Student: The target is a cytotoxin from unclassified Desulfobacteraceae, possibly one domain of it: MEIKWSRSFEKSLLKFDKNFRDKVRKKLNLFLENKRHPSLRYKKVQAFRHENPPVCEISVDMGIRITLQEFDDHVYLRNIGGHDILP

The starting binder is a nanobody, numbered sequentially along its chain: QVQLQESGGGLVQAGGSLRLSCAASGQISSSITMGWFRQAPGKEREFVALISWSTGFTYYADSVQGRFTISRDNAETTVYLQMNSLKPEDTAVYYCAASRFPLLDYPDWVDYWGQGTQVTVSS

Predicted complex (target, then binder):
Amino acid sequence: MEIKWSRSFEKSLLKFDKNFRDKVRKKLNLFLENKRHPSLRYKKVQAFRHENPPVCEISVDMGIRITLQEFDDHVYLRNIGGHDILP
Amino acid sequence: QVQLQESGGGLVQAGGSLRLSCAASGQISSSITMGWFRQAPGKEREFVALISWSTGFTYYADSVQGRFTISRDNAETTVYLQMNSLKPEDTAVYYCAASRFPLLDYPDWVDYWGQGTQVTVSS
């Protein structure tokens, strides 16, 4: 399973320190292994319910989340951040 | 698997320029991040520059900002590092690096390393 990402995700990720980026990497690996793991709090994002494929989110830590879409051959990372990345 | 082959290293005088190339082969993702690290004798490997293959996003270490330029050739899966205004402190082995994750500005995020190419800047 490949990972792809938006330019917005890259720019936002740069704003976090190394320790938090390490948490992001661990959560992404956990998602690829078992997206239903309870610590991920995987759920659909209602604000984007019309998108195809569905937009979902996972929890990283400290109110920070990743929004993503799952395709047959890859996961697309849309944004990372707090409540401000949701409408 | 991804294989990385660096070229273009050598000896250059201070103030000079050099261009490094890194050819990637194997199972290359369209969203791979590629970049360069360097290691001077007795020091840890340090980040130099990165480029996101699909988005074109670039990011540089402060020590090289304005002097080095990273670019890509989509047709040949090749990344270049143009190094201008070289200083003796730029002397190092330069390693091409790749990651399937966004950003590789820390070594722990690198999935694939090249073998390195020596750059020596004489005063």

Where do they meet?

Tutor: The binder's CDR1 loop meets the target strand from Glu2 to Trp5, CDR2 reaches the helical stretch from Arg7 to Leu14, and CDR3 extends across to Lys18, Arg21, Asp22 and Arg25. All structures and outcomes here are computed, not measured. Changes are always in the binder, and their contact partners belong to the target.

Student: Phe101 in CDR3 packs against Ile3, Arg25 and Asn29. Is Phe101→Met favourable or unfavourable?

Tutor: Favourable, by prediction, so it enters the working design. Methionine keeps Ile3 and Arg25 while releasing Asn29. A flexible chain may fit here more easily than a rigid ring.

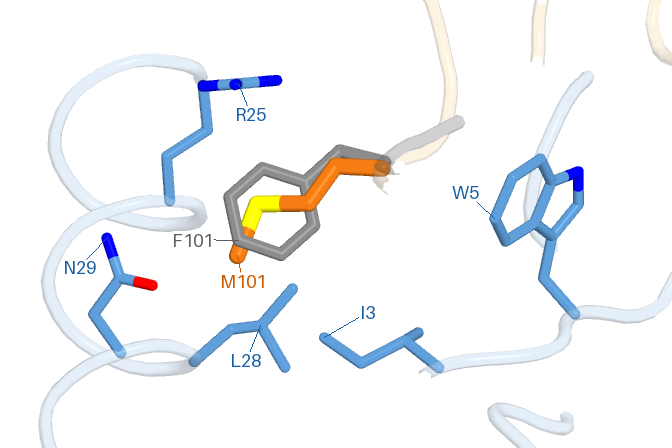
Phe101→Met near Ile3, Arg25 and Asn29, with the old side chain gray, the new one orange and target residues blue. Here and below, any dashes link polar atoms that lie close in one sampled model; the text counts only contacts that most of the models share.

Student: Trp109 in CDR3 lies against Lys18, Arg21, Asp22 and Arg25, hydrogen bonding to Asp22 and, through its backbone, Arg25. Should Trp109→Tyr be avoided?

Tutor: No, it boosts predicted binding and is carried forward. Tyrosine packs less widely but keeps both bonds and adds one to Lys18's backbone, which may explain the gain.

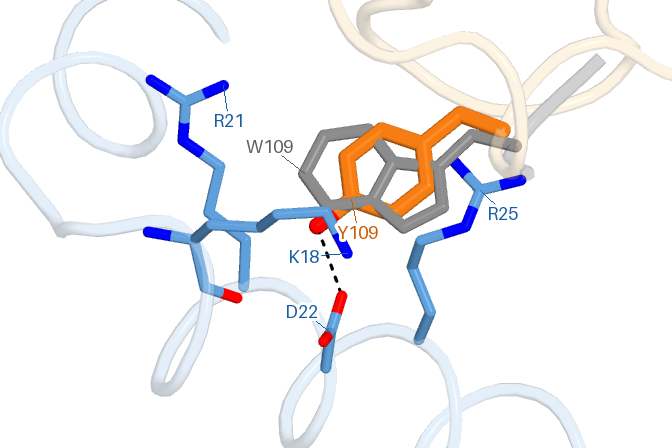
Trp109→Tyr beside Lys18, Arg21, Asp22 and Arg25.

Student: Does Tyr109→Arg, replacing that ring between Lys18 and Arg25, strengthen, weaken or preserve binding?

Tutor: It weakens it greatly, by this estimate. Arginine forms a salt bridge with Asp22 but loses Lys18, and its positive charge probably clashes with nearby Arg25.

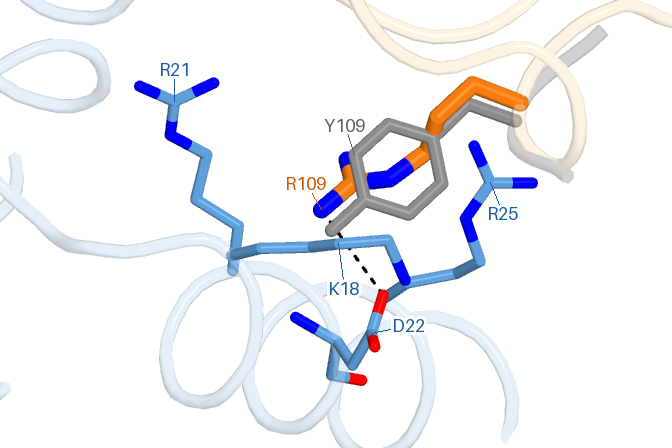
Tyr109→Arg beside Lys18, Asp22 and Arg25.

Student: Ser31 in CDR1 rests on Lys4 and Trp5, and Tyr106 in CDR3 on Lys18. Evaluate Ser31→Asn/Tyr106→Glu.

Tutor: Predicted affinity falls sharply. Both keep their partners, and Asn31 adds a backbone bond to Glu2. However, the binder's Ser29 loses its bond to Glu2, and Asp108 and Tyr109 lose theirs to Lys18. Either change could be responsible.

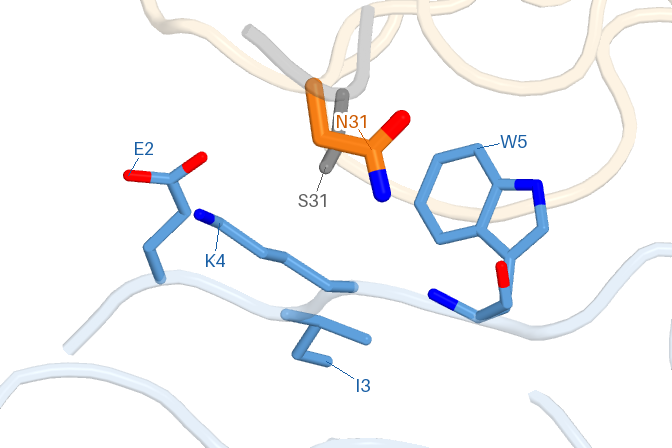
Ser31→Asn beside Glu2, Lys4 and Trp5.

Student: Phe57 in CDR2 covers Arg7, Glu10, Lys11 and Leu14. Is Phe57→Ile favourable?

Tutor: Unfavourable in the model. Isoleucine no longer reaches Leu14, and Tyr109's bond to Lys18 also goes. A flat ring probably covers this helix better than a branched chain.

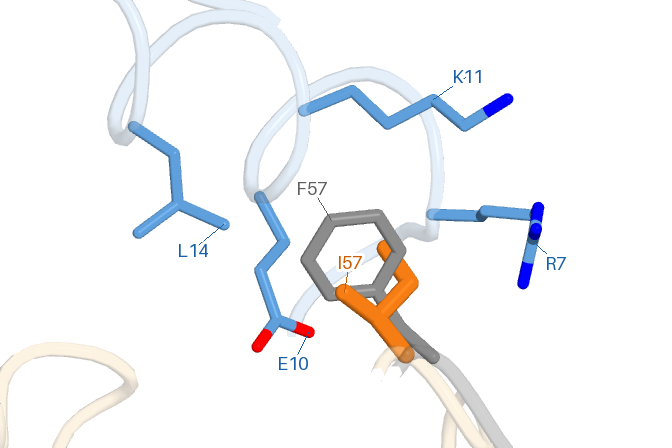
Phe57→Ile against Arg7, Glu10, Lys11 and Leu14.

Student: Returning to the tyrosine that bonds to Lys18, Asp22 and Arg25, should Tyr109→Asn be avoided?

Tutor: Yes, predicted binding drops steeply. Asparagine engages only Arg25. It can hydrogen bond, but seems too short to span the three partners.

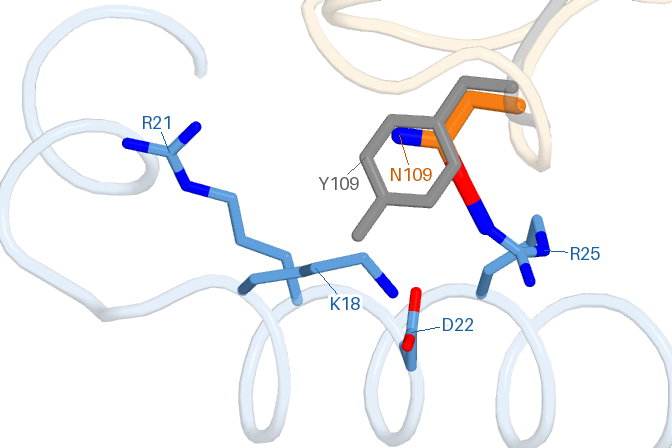
Tyr109→Asn near Lys18, Asp22 and Arg25.

Student: What is your estimate for Ser31→Ile, at the serine against Lys4 and Trp5?

Tutor: Much weaker predicted binding. Isoleucine finds no lasting contact, and the binder's Ser29, Ser30 and Ser52 lose hydrogen bonds to Glu2, Lys4 and Trp5 respectively. Despite some new packing elsewhere, its bulk appears to displace the binder from the strand.

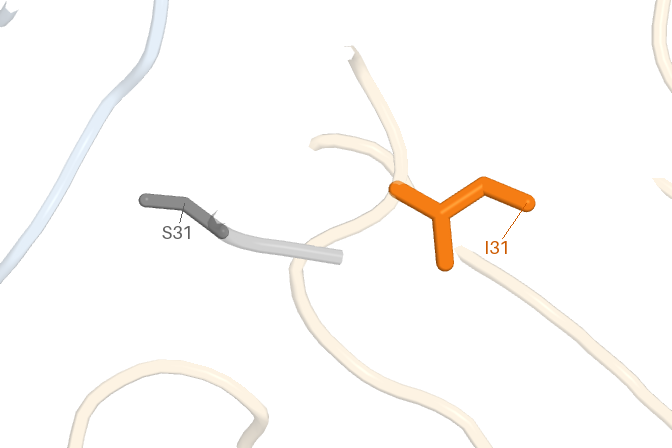
Ser31→Ile, with the old binder laid onto the new pose and no target residue close enough to draw.

Student: In CDR3, Pro102 touches Trp5, Phe9 and Leu13, while Leu103 touches Leu13, Leu14 and Arg21. Evaluate Pro102→Asn/Leu103→Thr.

Tutor: Modelled affinity decreases greatly. Asn102 loses Leu13, and Thr103 keeps only Leu13. Polar side chains probably suit this hydrophobic patch poorly, though the two effects cannot be separated.

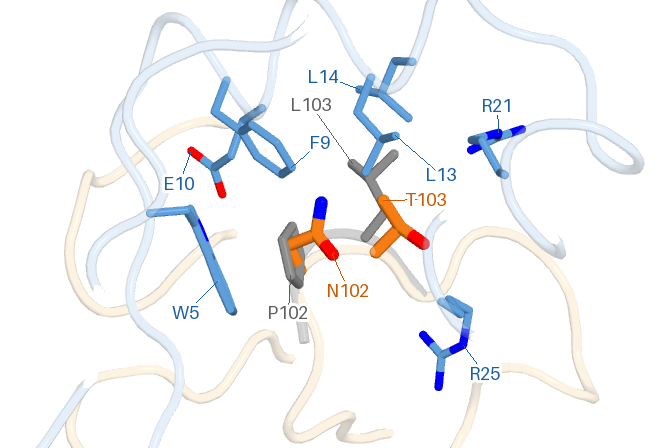
Pro102→Asn/Leu103→Thr near Trp5, Phe9, Leu13, Leu14 and Arg21.

Student: Is Tyr106→Asp, at the ring lying on Lys18, favourable or unfavourable?

Tutor: Strongly unfavourable, the model predicts. Aspartate leaves Lys18 and only grazes Arg25. The binder's Leu103 and Asp105 gain bonds to Arg25, but Asp108 loses its salt bridge with Lys18. The ring's packing along the lysine apparently matters more than an opposite charge.

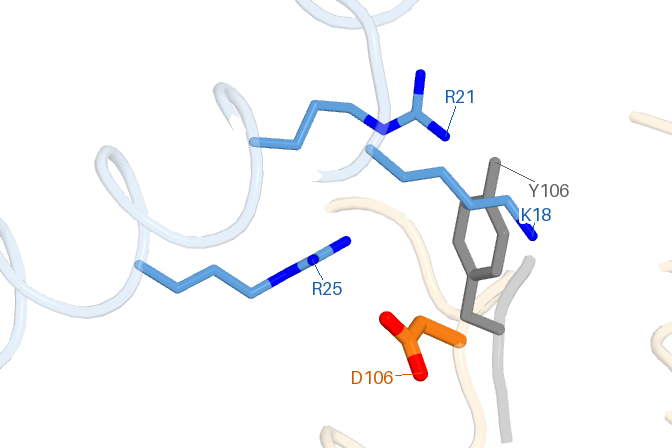
Tyr106→Asp near Lys18, Arg21 and Arg25.

Student: Met101 contacts Ile3 and Arg25, and Tyr106 contacts Lys18. Should Met101→Phe/Tyr106→Glu be avoided?

Tutor: Yes, computed binding drops heavily, although Phe101 adds Leu28 and Asn29 and Glu106 still touches Lys18. Phenylalanine already fared worse than methionine, and an acid at 106 has accompanied other large losses, so both may contribute.

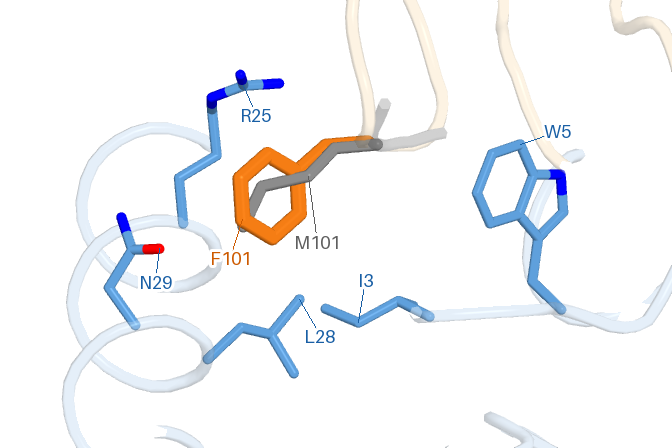
Met101→Phe near Ile3, Arg25, Leu28 and Asn29.

Student: Asp108 in CDR3 pairs with Lys18 but sits near the like-charged Asp22, which Tyr109 bonds to. How would Asp108→Lys/Tyr109→Trp affect binding?

Tutor: It weakens it, by this estimate. Lys108 pairs with Asp22 and Trp109 keeps its bond there, but neither holds Lys18. Tryptophan was already the poorer choice, so the lysine's own effect is unclear.

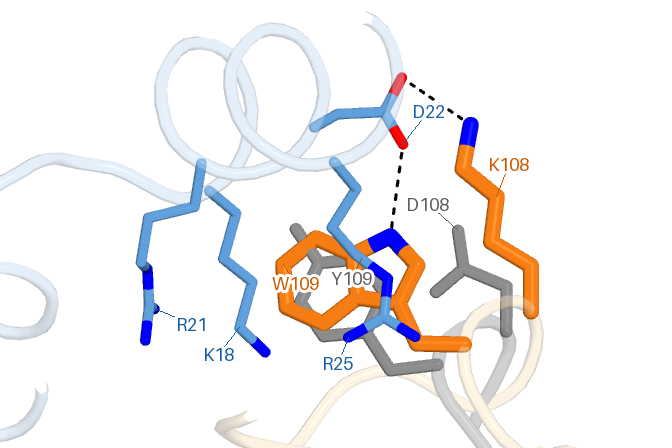
Asp108→Lys/Tyr109→Trp beside Lys18, Arg21, Asp22 and Arg25.

Student: In CDR3, Leu104 has no stable contact, and Asp105 forms a salt bridge with Arg21. Evaluate Leu104→Pro/Asp105→Asn.

Tutor: Predicted affinity increases, and both join the working design. Asn105 hydrogen bonds to Arg21, Leu103's backbone gains a bond to Arg21, and Tyr109 gains one to Asp22's backbone, though Phe57 loses Leu14. Pro104 stays off the target and may stiffen the loop, but neither change can be credited alone.

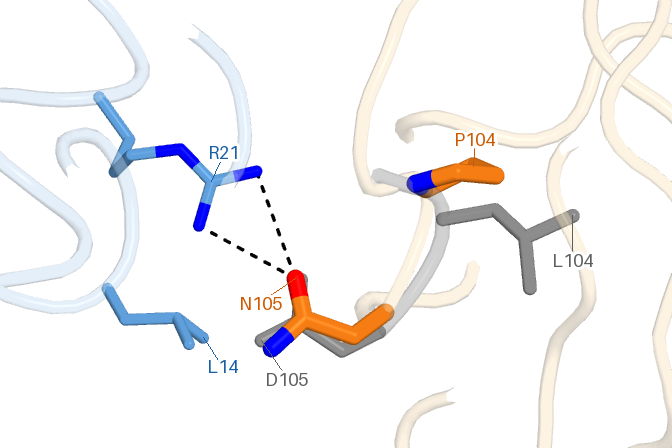
Leu104→Pro/Asp105→Asn near Leu14 and Arg21.

Student: Met101 now packs against Ile3, Arg25 and Leu28. Is Met101→Gln favourable or unfavourable?

Tutor: Neither; it looks neutral in the prediction, so methionine stays. Glutamine only brushes Trp5, Arg25 and Asn29. That suggests a flexible, unbranched shape matters more here than hydrophobic packing.

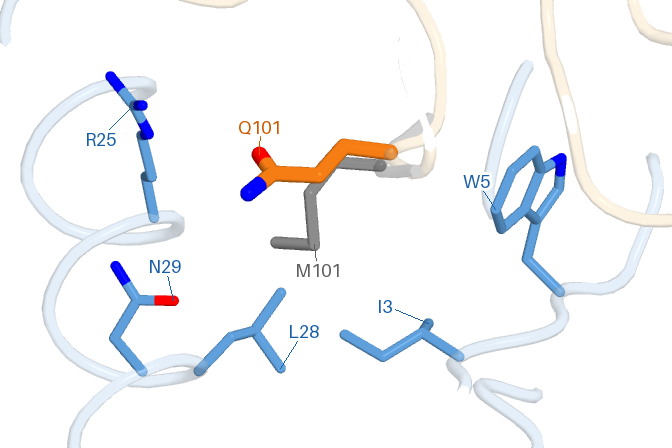
Met101→Gln near Ile3, Trp5, Arg25, Leu28 and Asn29.

Student: The binder's Ser29 in CDR1 bonds to Glu2, and Phe57 covers Arg7, Glu10 and Lys11. Should Ser29→Gly/Phe57→Tyr be avoided?

Tutor: Not necessarily; it is predicted to be neutral, and the working design stands. Glycine hardly reaches Glu2, but the binder's Ser30 takes over the bonding, perhaps compensating. Tyr57 loses Arg7 yet keeps a ring on Glu10 and Lys11.

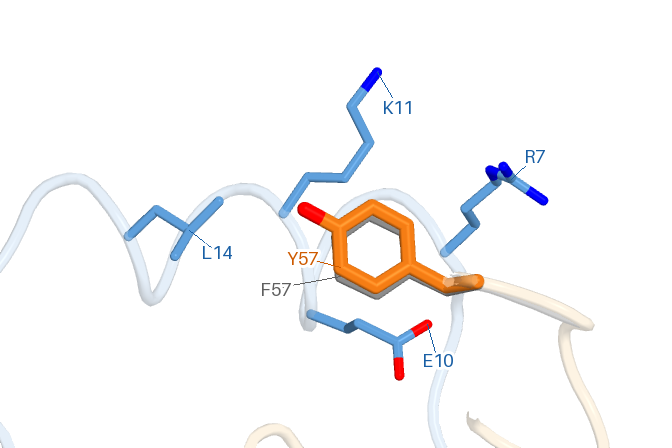
Phe57→Tyr beside Arg7, Glu10 and Lys11.

Student: Asp108 pairs with Lys18, while Tyr109 bonds to Lys18 and Asp22 and packs against Arg21 and Arg25. What is your estimate for Asp108→Gly/Tyr109→Leu?

Tutor: Far weaker binding, by prediction. Leu109 keeps only Arg25, which Gly108 just skims. Losing the salt bridge and tyrosine's hydrogen bonds together probably explains it.

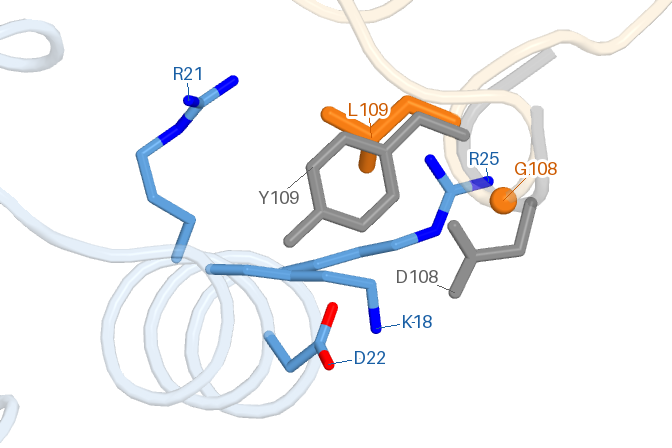
Asp108→Gly/Tyr109→Leu near Lys18, Arg21, Asp22 and Arg25.

Student: Arg100 in CDR3 makes only glancing contact with Ile3 and Trp5. Evaluate Arg100→Phe.

Tutor: There is no discernible effect on predicted affinity, so arginine stays. Phenylalanine is equally distant, suggesting this side chain contributes little to the interface.

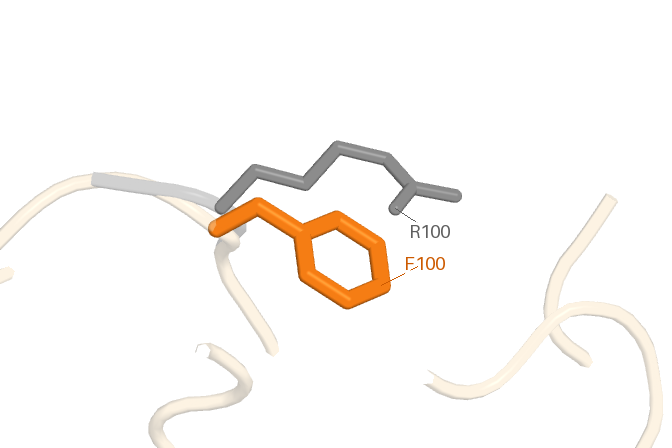
Arg100→Phe, with no target residue close enough to draw.

Student: Which variant is best overall?

Tutor: The one carrying Phe101→Met/Leu104→Pro/Asp105→Asn/Trp109→Tyr, which has a confidently modelled interface and is predicted to bind far better than the start: QVQLQESGGGLVQAGGSLRLSCAASGQISSSITMGWFRQAPGKEREFVALISWSTGFTYYADSVQGRFTISRDNAETTVYLQMNSLKPEDTAVYYCAASRMPLPNYPDYVDYWGQGTQVTVSS

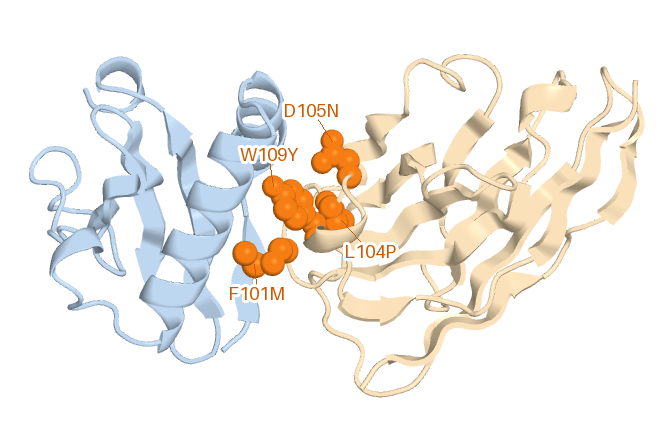
The final complex, with the target pale blue, the binder pale orange and the changed side chains as orange spheres.

Student: So what does this target want from a binder?

Tutor: The predictions favour a CDR3 that covers the hydrophobic patch of Trp5, Phe9, Leu13 and Leu14 with nonpolar Pro102 and Leu103, then grips the charged helix. There, position 109 wants an aromatic ring that can hydrogen bond, preferably tyrosine, spanning Lys18, Asp22 and Arg25. Tyr106 and Asp108 hold Lys18, and Asn105, together with Pro104, suits Arg21. Position 101 prefers a flexible chain such as methionine or glutamine. Outside CDR3, the predictions favour a small serine at 31 against the strand and a ring at 57 against the helix.

They argue against bulk at 31, paired polar replacements at 102 and 103, acids at 106 and nonaromatic residues at 109. Although the site is rich in lysine and arginine, simply adding opposite charges does not help in these variants; shape and well-placed hydrogen bonds seem to count for more.